A glutamate on an exposed strand of the target, the gliding motility lipoprotein GldD from Cytophagales, offered both its backbone and its charged side chain to an 85-residue minibinder. All structures and binding effects described here were predicted by computation, and none was measured.

Target sequence: MPQKERNVLIVLFATLLISCGGSSDYFPKPKGYNRLDLPAHKYVQLEEKHPYTFEHNVNAIVEPDTFGNAEPHWIILHYKDLMARIQLTYKPLNGDLNKLSKHIDDAYKLAGRHHVKADSQVEKVIELKNGKRAVVIELEGEVPSHFQFYVTDTSKHYLRGAVYLIEPTLNDSLRPLVNYMKDDCMHLLETLKWTE

Starting binder: MRRLVIFLPGGEEVEFDLGAQPLEALKEKLREIKPKVPEPVLMYVAIRFRLNYIEEYKREHGRELSEEEIEEIRRELEAVFSEPN

In the starting model, the binder's first strand paired with that glutamate, E123, and its neighbours Q121 and V125. The binder's second helix lay across the target's sheet and against the target helix bearing S101, I104, D105 and Y108. Each candidate was made from and compared with the baseline, the best design up to that point.

R50W gave a poorer predicted binder. R50, on the binder's second helix, had hydrogen-bonded to target S101, and the candidate could not be placed reliably. A rigid indole may have been a poor substitute for a flexible polar side chain.

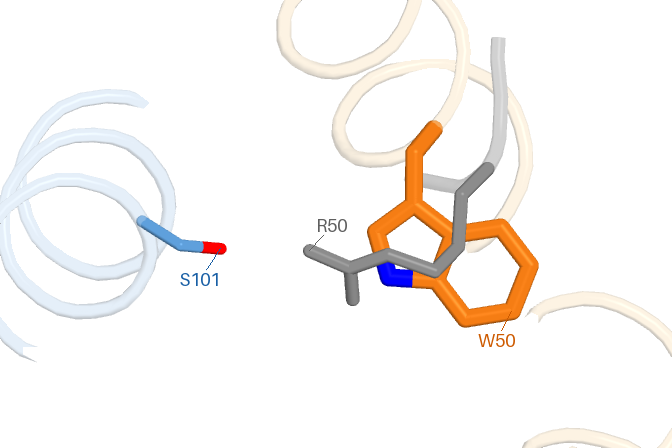
R50W overlaid on the earlier pose beside S101, with the old side chain gray, the new one orange and target residues blue. The close-ups each come from a single predicted structure, whose polar contacts are dashed; only those that persist from model to model count as bonds in the text.

I47M, on the same helix, also underperformed in silico. The isoleucine had rested against target S101 and I104, whereas methionine yielded no dependable binding mode. Both are hydrophobic, so shape probably mattered here.

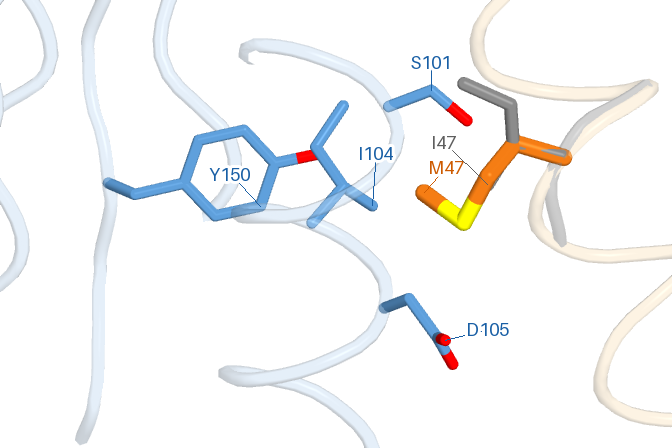
I47M on the earlier pose, with target S101, I104, D105 and Y150.

Combining M1L with R48W produced a predicted loss. Binder M1 had only grazed target D119 to Q121, but R48 had lain against Y108 and formed a salt bridge with E123. The new pose was uncertain. Removal of the charge pair was a plausible cause, although neither mutation was tested alone.

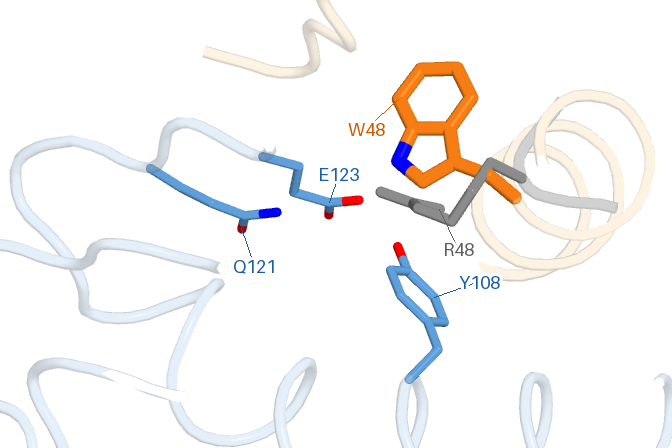
R48W on the earlier pose, with target Y108, Q121 and E123.

The candidate carrying R2E and M43V was a poorer predicted binder. R2, on the binder's first strand, had hydrogen-bonded to target Y108, while M43 on its second helix had brushed L97 and L100. No reliable complex emerged to show which mutation was responsible.

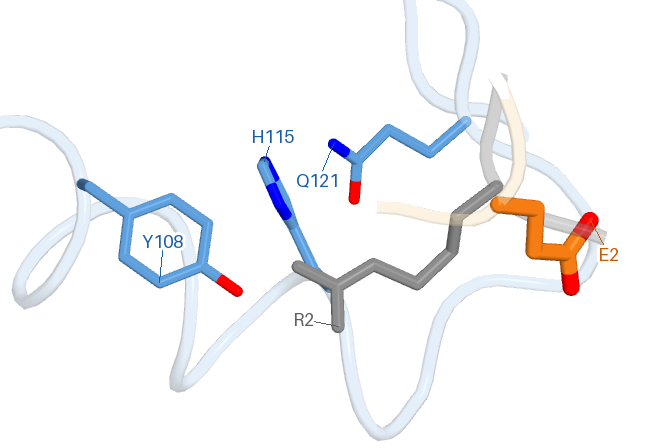
R2E on the earlier pose, with target Y108, H115 and Q121.

P38D brought a predicted gain and entered the baseline. The proline, in the loop before the binder's second helix, had simply leaned on target R133. Aspartate formed a salt bridge with it, suggesting that this edge of the site rewarded a complementary charge.

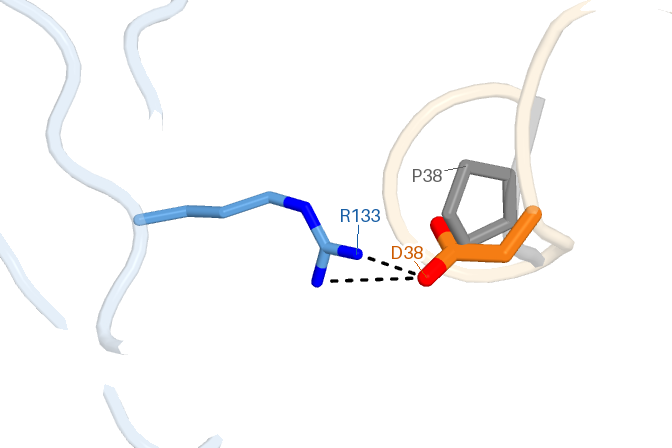
P38D beside target R133.

Together, Y44K and I47S caused a large predicted loss. Binder Y44 had sat among target I104, V125, V135 and Y150 and hydrogen-bonded to E123, with I47 alongside on S101 and I104. The candidate had no trustworthy pose. A charge and a small hydroxyl probably suited this largely hydrophobic patch badly, though their effects could not be separated.

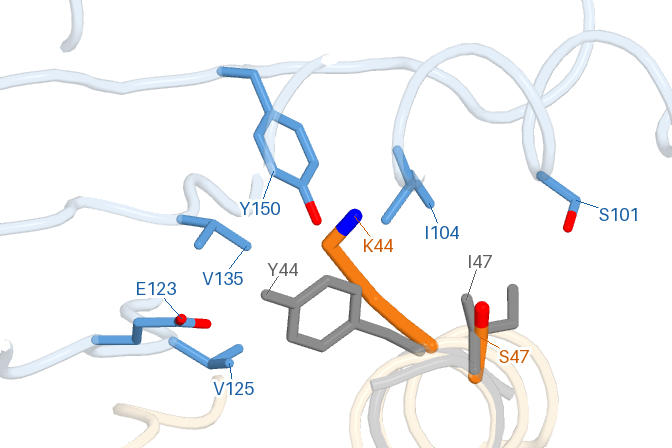
Y44K and I47S on the earlier pose, with target S101, I104, E123, V125, V135 and Y150.

L51H left predicted binding about the same and was not kept. Leucine, on the binder's second helix, had touched target D105 and Y108, and histidine retained only Y108. Binder P40 picked up contact with T154 and R48 a hydrogen bond to Y108, which may have compensated.

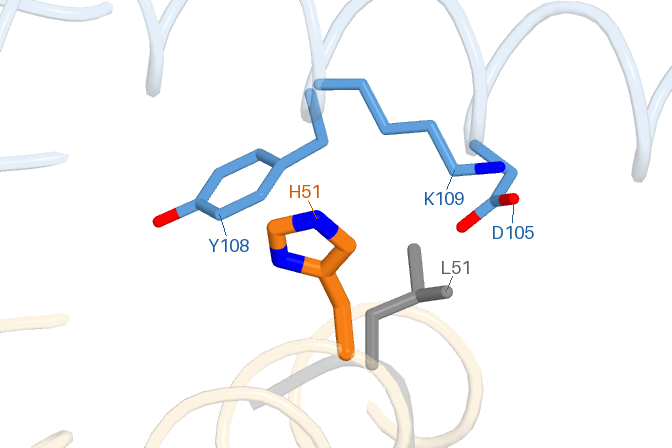
L51H with target D105, Y108 and K109.

L18K was likewise neutral in silico and was set aside. This binder loop residue had scarcely reached target E123, and lysine made no lasting contact. The pose shifted: binder M1 and R3 lost backbone bonds to Q121 and E123, respectively, and R2 left Q121, while M1 and L4 settled against Q121 and I6 against E123. These exchanges apparently balanced.

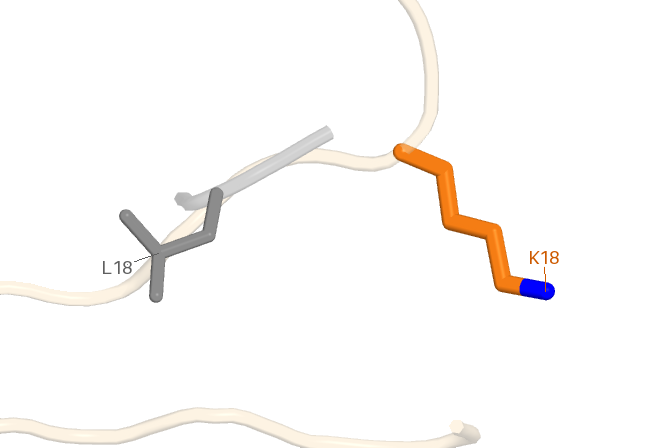
L18K with the old binder overlaid on the new pose and no target residue close enough to draw.

I6T with R50N made a far poorer predicted binder. I6, on the binder's pairing strand, had covered target V125, and R50 had bonded to S101. No convincing pose remained. Threonine offers less hydrophobic surface and asparagine less reach, so either or both could have contributed.

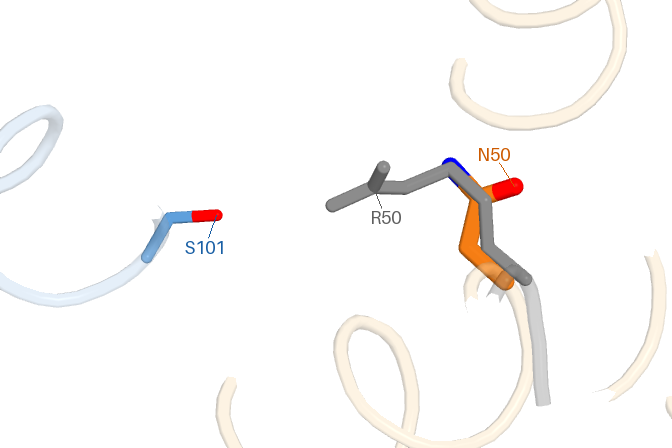
R50N on the earlier pose, beside target S101.

The pair I6F and I47V underperformed in silico. Both side chains kept their target partners, V125 for F6 and S101 and I104 for V47, and binder V5 and P40 gained contact with V122 and T154. However, the backbone bonds from binder M1, R3 and V5 to Q121, E123 and V125, respectively, disappeared. The altered side-chain sizes may have disturbed the strand pairing.

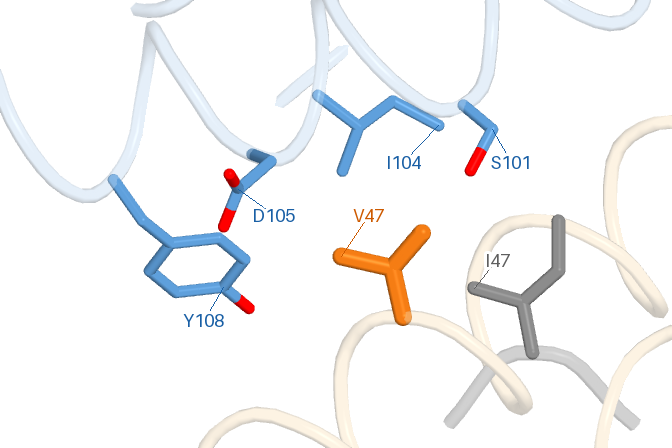
I47V with target S101, I104, D105 and Y108.

M1S plus V5F also led to a predicted loss. Binder S1 lacked the backbone bond that methionine had made to target Q121, and F5 kept the bond to E123 but lost that to V125. The pairing seemed to have frayed at both ends, with neither mutation isolated as the cause.

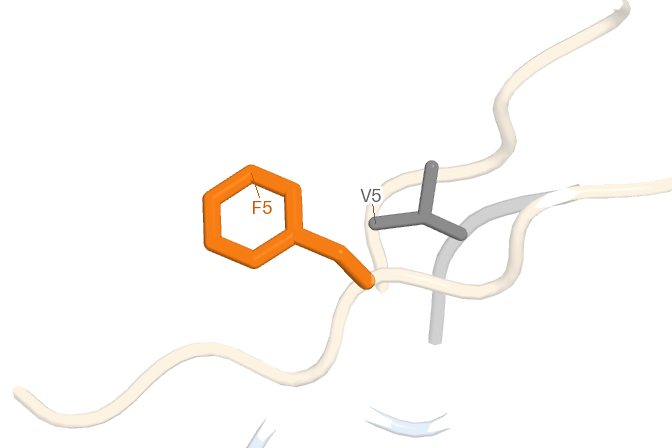
V5F with the old binder overlaid on the new pose and no target residue near enough to show.

D38Y underperformed by a wide margin in silico. It removed the binder's salt bridge to target R133, and the complex could no longer be modelled with confidence. Because uncharged proline had been accommodated here, tyrosine's bulk probably added to the cost of losing the charge.

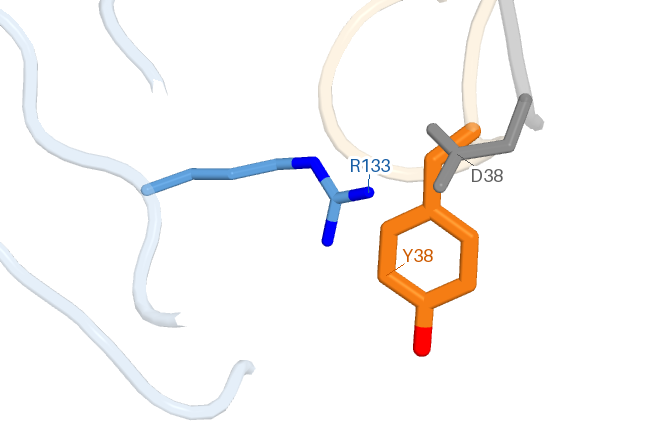
D38Y beside target R133.

With M1Q and F7E, the candidate outperformed the baseline in silico, and both mutations were carried forward. Binder Q1 preserved the backbone bond to target Q121. Like phenylalanine, E7 bonded to the V125 backbone and touched I126, but it exchanged packing against K124 for a hydrogen bond to the E127 backbone. E13, on the binder's second strand, also gained a salt bridge with K124. Acidic groups may have suited this lysine's surroundings, although the gain could not be assigned to one mutation.

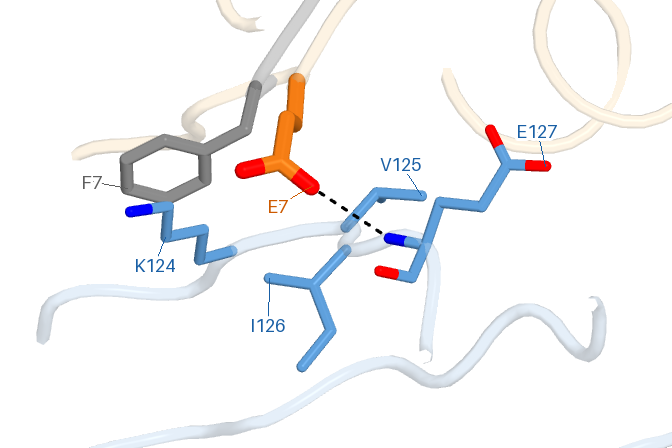
F7E with target K124, V125, I126 and E127.

P40E made no appreciable difference to predicted binding and was not retained. In the baseline, this proline near the start of the binder's second helix had no persistent target contact. Glutamate reached T154 and formed a salt bridge with R133, perhaps adding little because binder D38 already offered that arginine a partner.

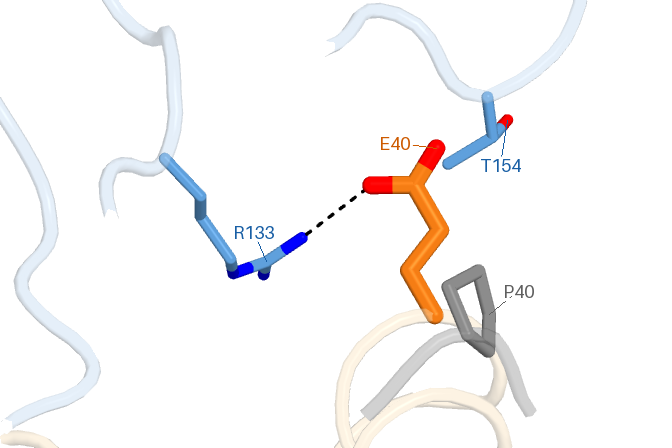
P40E with target R133 and T154.

Y44L yielded a far better predicted binder and became the baseline. The binder's tyrosine had contacted target I104, E123, V125, V135 and Y150, hydrogen-bonding to E123 and Y150. Leucine only skimmed I104, R133, Y150, T152 and T154. Elsewhere, binder E7 gained packing against K124, V41 against V125 and I47 against L100, while R2 and E55 lost their hydrogen bonds to Y108. The smaller side chain may have let the helix seat more comfortably, but the contacts alone did not explain so large a gain.

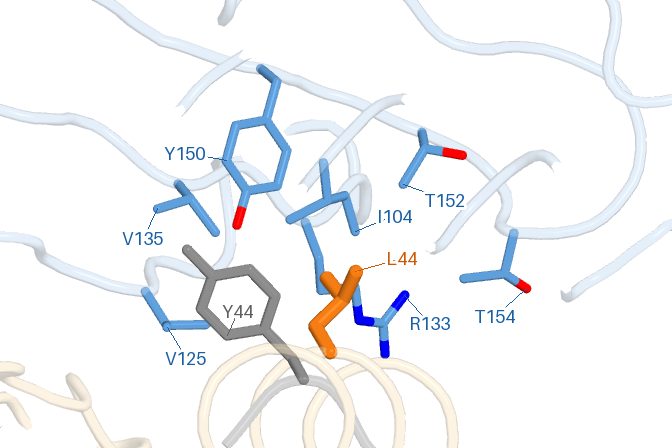
Y44L with target I104, V125, R133, V135, Y150, T152 and T154.

The best design overall carried M1Q, F7E, P38D and Y44L. It was a far better predicted binder than the start, and its interface was modelled with confidence.

Final binder: QRRLVIELPGGEEVEFDLGAQPLEALKEKLREIKPKVDEPVLMLVAIRFRLNYIEEYKREHGRELSEEEIEEIRRELEAVFSEPN

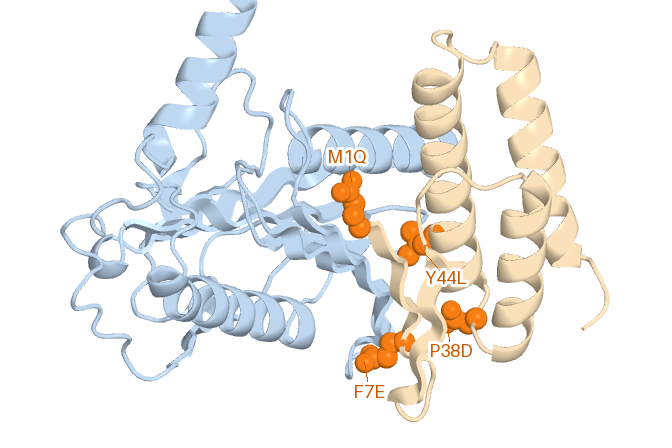
The final complex, with the target pale blue, the binder pale orange and side chains that differ from the start as orange spheres.

Overall, the predictions favored a binder strand paired with target Q121, E123 and V125 through the backbone of positions 1, 3, 5 and 7. They also favored acidic side chains facing the target's basic ones: D38 at R133 and, with less direct evidence, E7 and E13 at K124. On the binder's second helix, the preferred design used moderately sized aliphatic residues, with V41 against V125, leucine in place of tyrosine at 44, and I47 and L51 against I104, although histidine was tolerated at 51. Binder arginines R48 and R50 supplied polar links to target E123 and S101.

The predictions disfavored bulky aromatics at binder positions 38 and 50 and methionine at 47, and a second acid aimed at target R133 brought no benefit. On the weaker evidence of paired mutations, they also argued against replacing binder R48, putting polar side chains at 44 and 47, or making substitutions that shortened the strand pairing.